# Minibinder substitutions against a DUF3168 domain-containing protein

Target, a DUF3168 domain-containing protein: MSLPTFDTARDEIQGLFKARWDAETPAVNGGVVPRVEWQGVDAQTPPPVGAPWARVTVRHSNTPVHTLAPAGSRRFTRTGLVTVQVFTPTIDGGGLSLAEKLATIARNAYEGRGTASGIWFRNARIQEIGLDPAGWYQMNVLVEFQYDERR

Starting binder, 70 residues: SLPRFTPDELEIIHSDPGLAKLLDHMNFAVDFAEKTEDPEQRAQALAKAFEFYEDLMVFVAKRRALRAQQ

In silico complex, binder last:
């Protein structure tokens, strides 16, 4: 029996983000890749003071699993959501502008893209959250994903 | 080339949560195919959309037969 593949899919989804983030963010952030807080990593590490950062969360849908394929072929279609939370400091007055640039990079990591294993993405979008009391500006990037697991 | 369903077929599909979900999976594959820049991934997504379409047509036929018994 197949195991849930969210570990394998999570690694691929995170890898797609990391590749684009590392390549493109230095150009908009003074040559520095903003820190990424990955799901399942020690969340007690404090955010960097006065520097942008992001958190990436991958969650599979709670949609019930069912088999629609005829006998002789089984296909388990998995769906879910990627959330990228982008945080920028507001001290220098540029928090919104930097957040837009970083969120655009994050959205573009997924929009119209797929992994070689067949994880596909749709409906990539930026959600403005705004200022919080701790001095961060926040934007979220939300992306739906789908893949098949054959067992 | 996108598969199309008749209004009668859509009524059957939307009346059954499992079939409605399969239709959403098909539409996801179609949407990805329309937006991807990779021709190989586009071909794969379209092929999968046709697989979902074929499954839907089989189950629509079965649902019609069940309704005829009621």
């Amino acid at each position: 029996m197949s195991l849930p593949t969210f570990d394998t899919a999570r690694d691929e989804i995170q890898g797609l983000f990391k590749a684009r983030w590392d390549a493109e963010t230095p150009a908009v952030n003074g040559g520095v890749v903003p820190r990424v807080e990955w799901q399942g990593v020690d969340a007690q590490t404090p955010p960097p003071v006065g520097a942008p950062w992001a958190r990436v969360t991958v969650r599979h849908s709670n949609t019930p699993v069912h088999t629609l394929a005829p006998a002789g072929s089984r296909r388990f279609t998995r769906t879910g959501l990627v959330t990228v939370q982008v945080f920028t400091p507001t001290i220098d007055g540029g928090g919104l502008s930097l957040a837009e640039k970083l969120a655009t990079i994050a959205r573009n990591a997924y929009e119209g893209r797929g992994t070689a294993s067949g994880i596909w993405f749709r409906n990539a979008r930026i959600q403005e959250i705004g200022l919080d009391p701790a001095g961060w500006y926040q934007m979220n990037v939300l992306v739906e994903f789908q893949y098949d697991e054959r067992r | 080339s996108l598969p199309r369903f008749t209004p009668d077929e859509l009524e059957i599909i939307h009346s059954d949560p499992g079939l409605a979900k399969l239709l959403d999976h098909m539409n996801f594959a179609v949407d990805f195919a329309e937006k991807t820049e990779d021709p190989e991934q586009r071909a794969q997504a379209l092929a999968k959309a046709f697989e979902f379409y074929e499954d839907l047509m089989v189950f629509v036929a079965k649902r019609r037969a069940l309704r005829a018994q009621q």

The site is a sheet surface with adjoining loops, where target W120 and F121 lie among polar residues such as R75, R122, Q146 and D148. The binder meets it with helices 2 and 3. All structures and outcomes here are computed predictions, not laboratory measurements. Each mutant is built on, and compared with, the best design so far, called the parent sequence.

## 1. K21Q, A29L, D55N

In helix 2, K21 grazes target T63 and P64, and A29 rests on target W120. D55, in helix 3, skims target L68 and A69. Benchmarked against the parent sequence, this mutant ranks lower for predicted binding. It has no reliable pose, and the three effects cannot be separated.

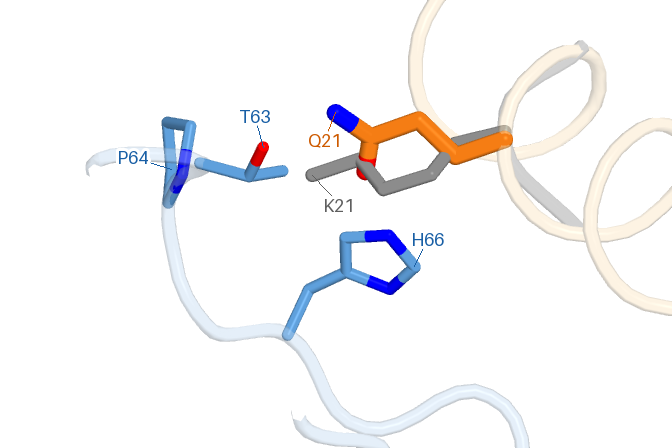
K21Q overlaid on the parent's pose near target T63, P64 and H66, with the old side chain gray, the new one orange and target residues blue. The close-ups each come from a single predicted structure, whose polar contacts are dashed; the discussion ignores those that don't recur across predictions.

## 2. T36H

T36, in the loop between helices 2 and 3, lightly touches target G112. When T36H is introduced, the modelled complex is weaker. Its geometry is uncertain, though an imidazole ring may be too bulky for this turn.

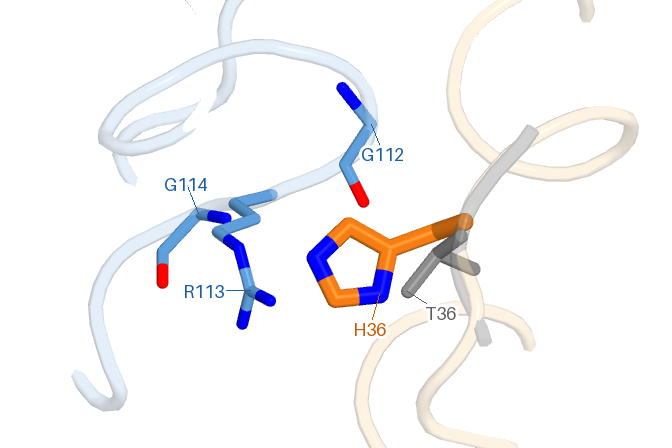
T36H beside target G112, R113 and G114.

## 3. K21L, Q41S, E51Y

K21 grazes target T63 and P64. In helix 3, Q41 hydrogen-bonds to the target G114 backbone, and E51 pairs with target R75. Should the binder carry these substitutions, its affinity is expected to fall. No dependable pose emerges, but serine's shorter reach or the loss of glutamate's charge could contribute.

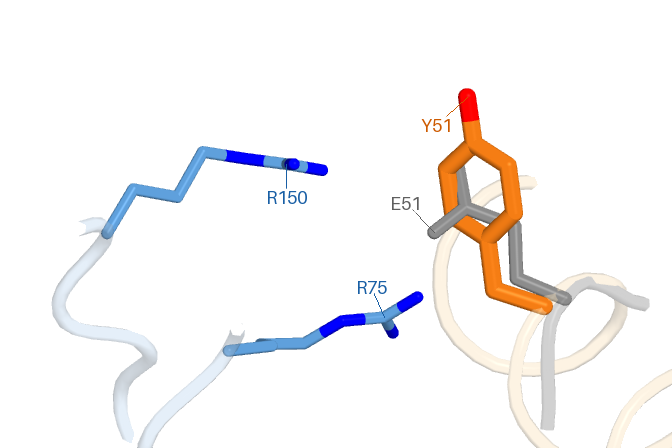
E51Y overlaid on the parent's pose near target R75 and R150.

## 4. D55Y

D55 makes only glancing contact with target L68 and A69. With D55Y, predicted binding ranks alongside the parent sequence. The tyrosine lies against target L68 without evident benefit, and D55 stays.

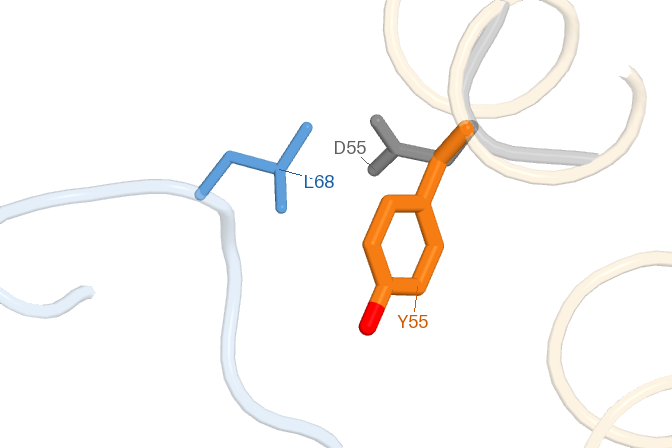
D55Y by target L68, with the old binder overlaid on the new pose.

## 5. K48Q

K48, in helix 3, lies on target W120 and forms a salt bridge with target D148. Once K48Q is introduced, the predicted interaction strengthens. Glutamine gives up the bridge but both packs against and hydrogen-bonds to W120, which binder Q41 and Q44 now also touch. A neutral amide apparently suits the indole's surroundings better. K48Q enters the parent sequence.

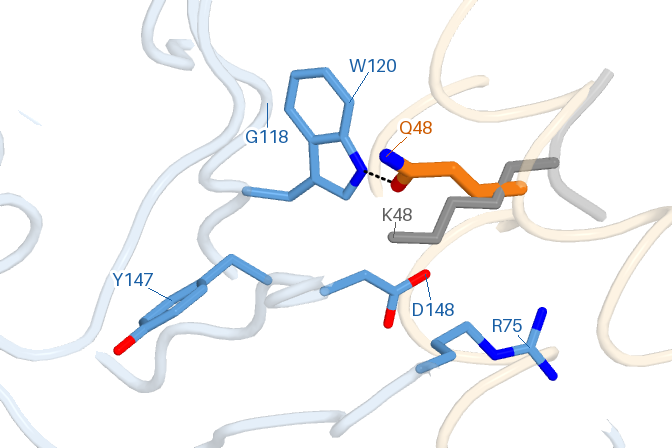
K48Q with target R75, W120 and D148.

## 6. A29K, K35E, Q44K

A29 now just brushes target W120 and Q146, K35 (helix 2) brushes target G112, and Q44 (helix 3) rests on W120. The predicted effect on affinity is beneficial.

K29 hydrogen-bonds to target Q146 and pairs with target D148. K44 keeps the W120 contact and bonds to the backbone of target A116 and S117, while E35 remains peripheral. Binder D31 also gains a salt bridge with target R122. The added polar bonds plausibly help, though no substitution is isolated. All three carry forward.

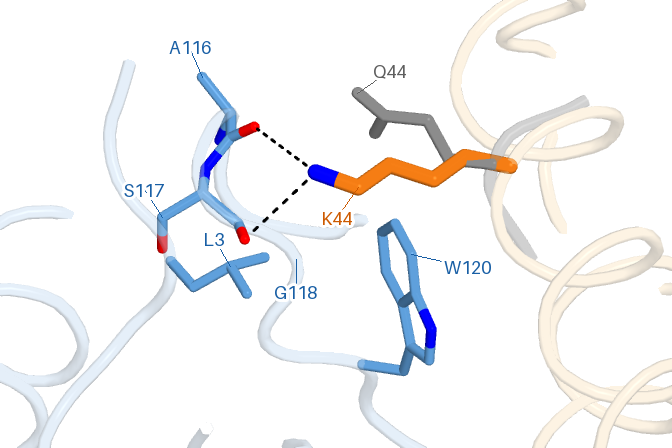
Q44K with target A116, S117 and W120.

## 7. R42K, Q48K, F50R

All three sit in helix 3, where Q48 bonds to target W120, and R42 and F50 have no stable target contact. Against the parent sequence, the mutant ranks far lower for predicted binding. K48 loses the hydrogen bond and sits near target R150, suggesting repulsion, in keeping with mutant 5. K42 and R50 still make no lasting contact, although replacing phenylalanine might disturb the binder's fold.

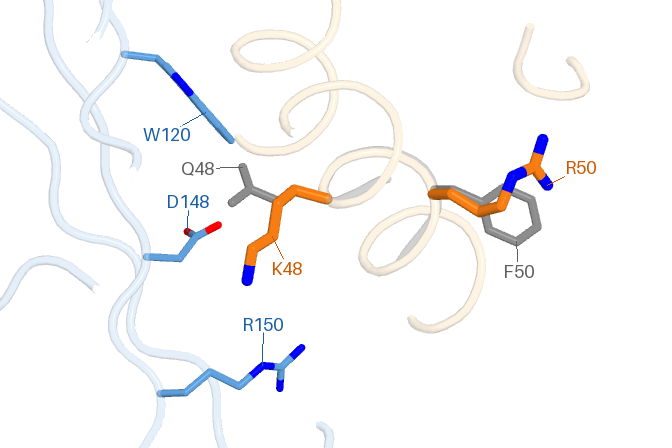
Q48K and F50R, with target W120, D148 and R150.

## 8. N27E, F28W, K29P

In helix 2, N27 grazes target R122, F28 nestles against target W120, F121, R122 and E144 through Q146, and K29 engages target Q146 and D148. When these substitutions are introduced, the modelled complex is much weaker. No convincing pose results. Proline tends to break helices, and tryptophan may overfill the space around position 28.

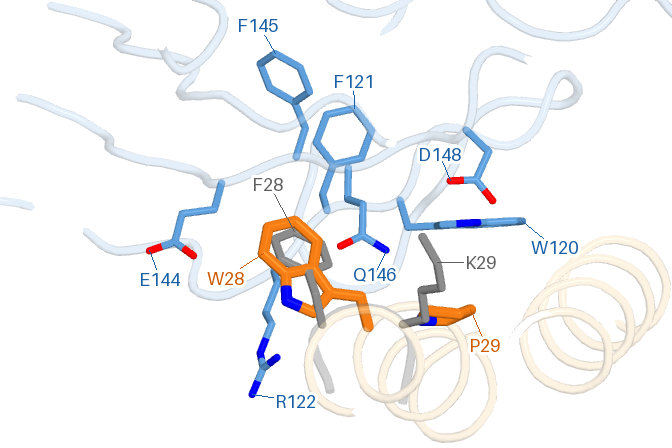
F28W and K29P, with target W120, F121, R122, Q146 and D148.

## 9. D55N

In this parent, D55 hydrogen-bonds to the target L68 backbone. Should the binder carry D55N, its predicted affinity falls. Asparagine keeps that bond and packs against target T67 and L68, so local contacts do not explain the decline. Elsewhere, hydrogen bonds from binder H25 to target Q146 and binder K44 to target S117 disappear.

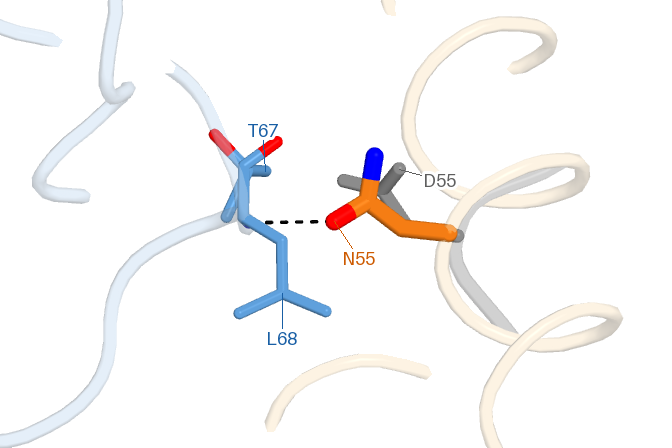
D55N beside target T67 and L68.

## 10. F28Q

F28 sits on the strands carrying target W120 and Q146. With F28Q, predicted binding ranks far below the parent sequence. The model cannot place the mutant with confidence, probably because a flexible amide cannot replace the ring's broad nonpolar packing.

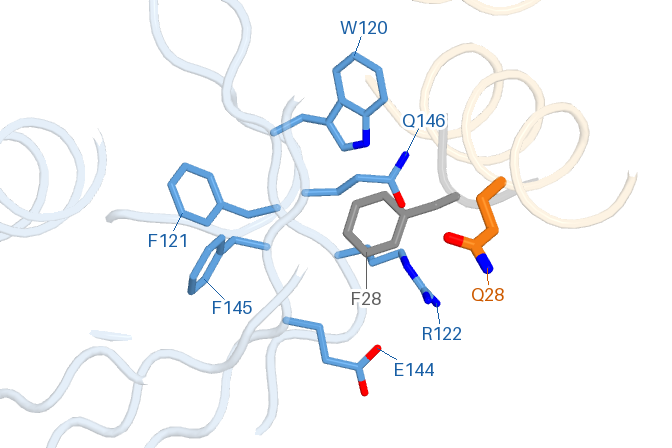
F28Q among target W120, F121, R122 and E144 through Q146.

## 11. K21Q, N27E, K44L

K21 bonds to the target T63 backbone and touches target V65, and N27 grazes target R122. K44 lies on target W120 and bonds to the target A116 and S117 backbone. Once these substitutions are introduced, the predicted interaction strengthens.

Q21 and E27 make only faint contacts, while L44 keeps the W120 packing without the hydrogen bonds. Leucine may be a better partner for the indole, but the gain belongs to the set. All three join the parent sequence.

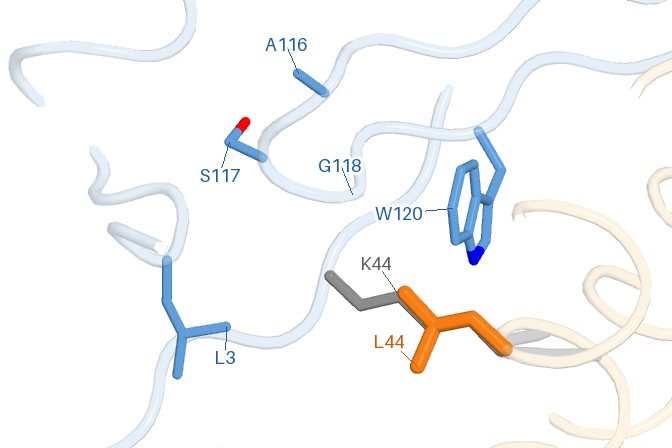
K44L with target A116, S117 and W120.

## 12. K29L, Q41L, F52R

K29 engages target Q146 and D148, Q41 bonds to the target G114 and T115 backbone, and F52 (helix 3) lies against target R75. The expected effect on affinity is detrimental. L29 packs on target W120 and L41 on G114 and T115, both without polar bonds. R52 takes over the D148 salt bridge, which apparently does not compensate.

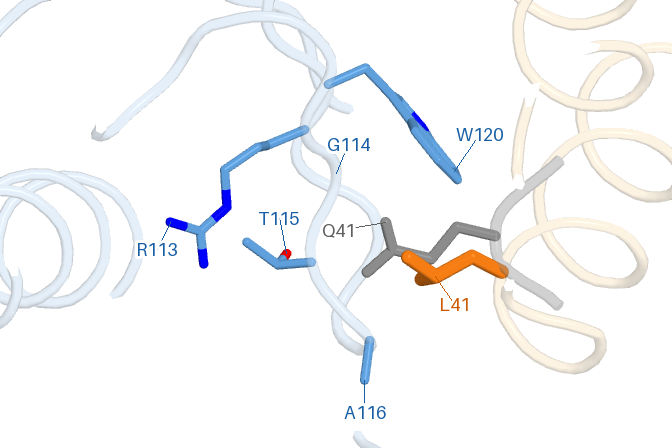
Q41L with target G114, T115 and W120.

## 13. D8E, F52R, D55N

D8, in helix 1, has no persistent target contact. F52 rests on target R75, with which D55 now forms a salt bridge. Benchmarked against the parent sequence, the mutant ranks far lower for predicted binding.

E8 stays uninvolved. R52 bonds to target T77 and D148 but brings positive charge near R75, while N55 trades the bridge for contacts with target L68. Together they probably make the surface facing R75 less hospitable.

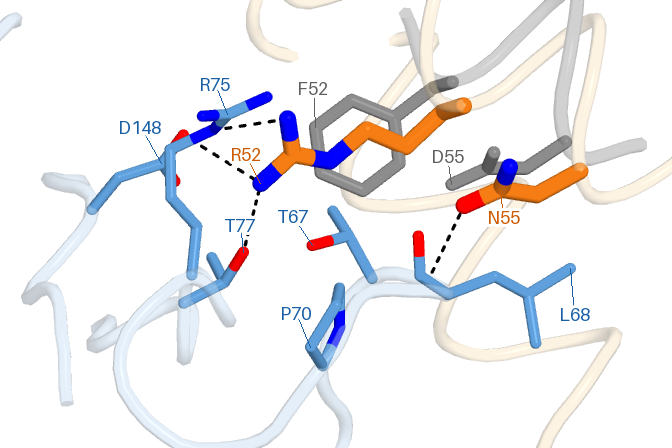
F52R and D55N, with target L68, R75, T77 and D148.

## 14. Q41L

Q41 bonds to the target G114 and T115 backbone and touches target W120. When Q41L is introduced alone, the modelled complex is weaker. Leucine still packs against G114 and W120 but cannot hydrogen-bond, suggesting that this loop needs a polar partner with glutamine's reach.

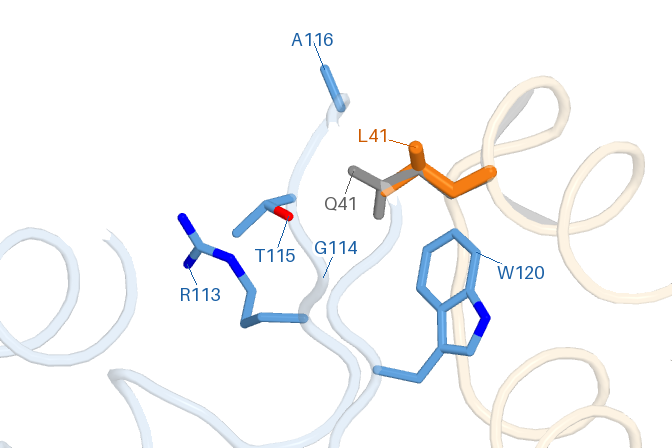
Q41L alongside target G114, T115 and W120.

## 15. H25L, K29L, D55N

H25, in helix 2, touches target T77 and hydrogen-bonds to target Q146. K29 engages target Q146 and D148, and D55 pairs with target R75. Should the binder carry these substitutions, its affinity is expected to fall sharply. The pose is unresolved, plausibly because several polar anchors go at once.

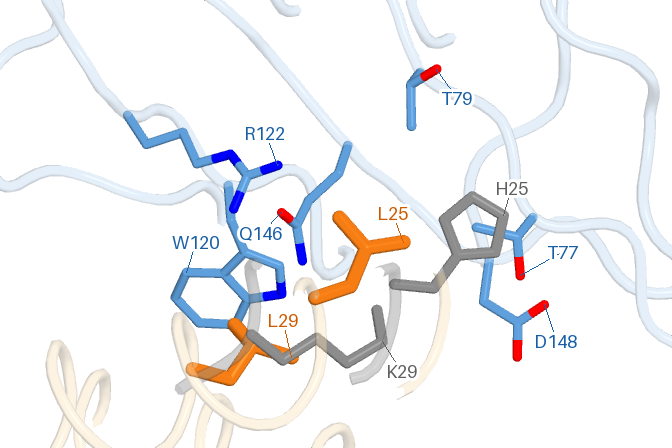
H25L and K29L, with target T77, Q146 and D148.

## 16. P17E, K29L, D55N

P17, in helix 2, has no regular target contact, while K29 and D55 pair with target D148 and R75, respectively. With these substitutions, predicted binding ranks far below the parent sequence. No trustworthy pose is found. Losing both salt bridges is a likely cause, though P17E may contribute.

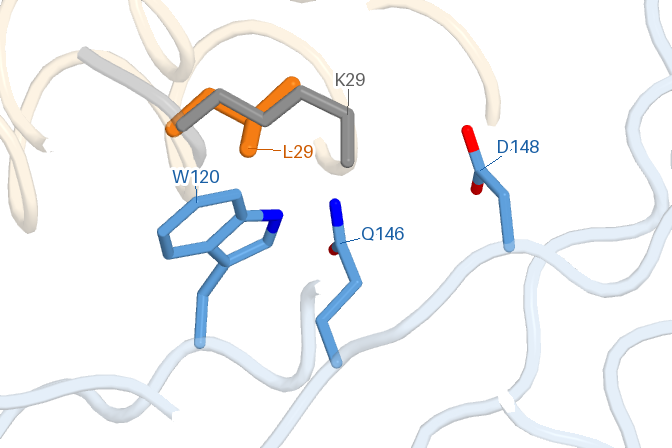
K29L near target W120, Q146 and D148.

## What the target wants

The best design is mutant 11: SLPRFTPDELEIIHSDPGLAQLLDHMEFKVDFAEETEDPEQRALALAQAFEFYEDLMVFVAKRRALRAQQ

It carries K21Q, N27E, A29K, K35E, Q44L and K48Q relative to the start. Its predicted binding is far better, and its interface is modelled with confidence.

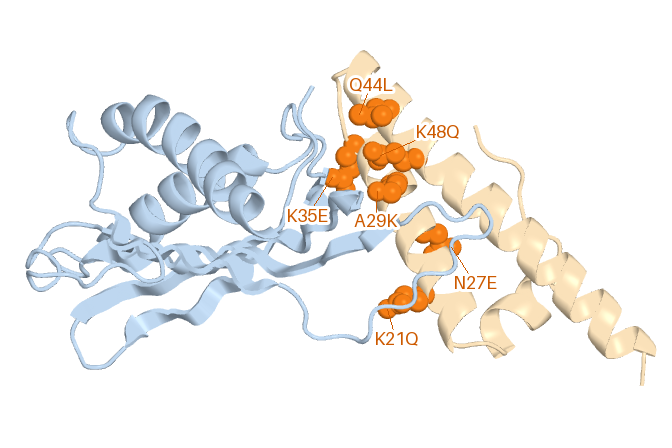
The final complex, with the target pale blue, the binder pale orange and side chains that differ from the start as orange spheres.

The predictions favor phenylalanine at binder position 28, packed on the central strands, with binder F32, L44 and A45 around target W120. They favor glutamine at 48 to bond to that tryptophan, and at 41 to reach the target's loop backbone.

Polar partners surround this core. Binder H25 and K29 meet target Q146, and K29 also pairs with target D148. Binder D24 and D31 face target R122, while binder E51 and D55 face target R75. Much of this arrangement is inferred from contacts or grouped substitutions.

The single substitutions argue against glutamine at 28, histidine at 36, leucine at 41, lysine at 48 and asparagine at 55. Grouped ones suggest also avoiding leucine or proline at 29 and arginine at 52.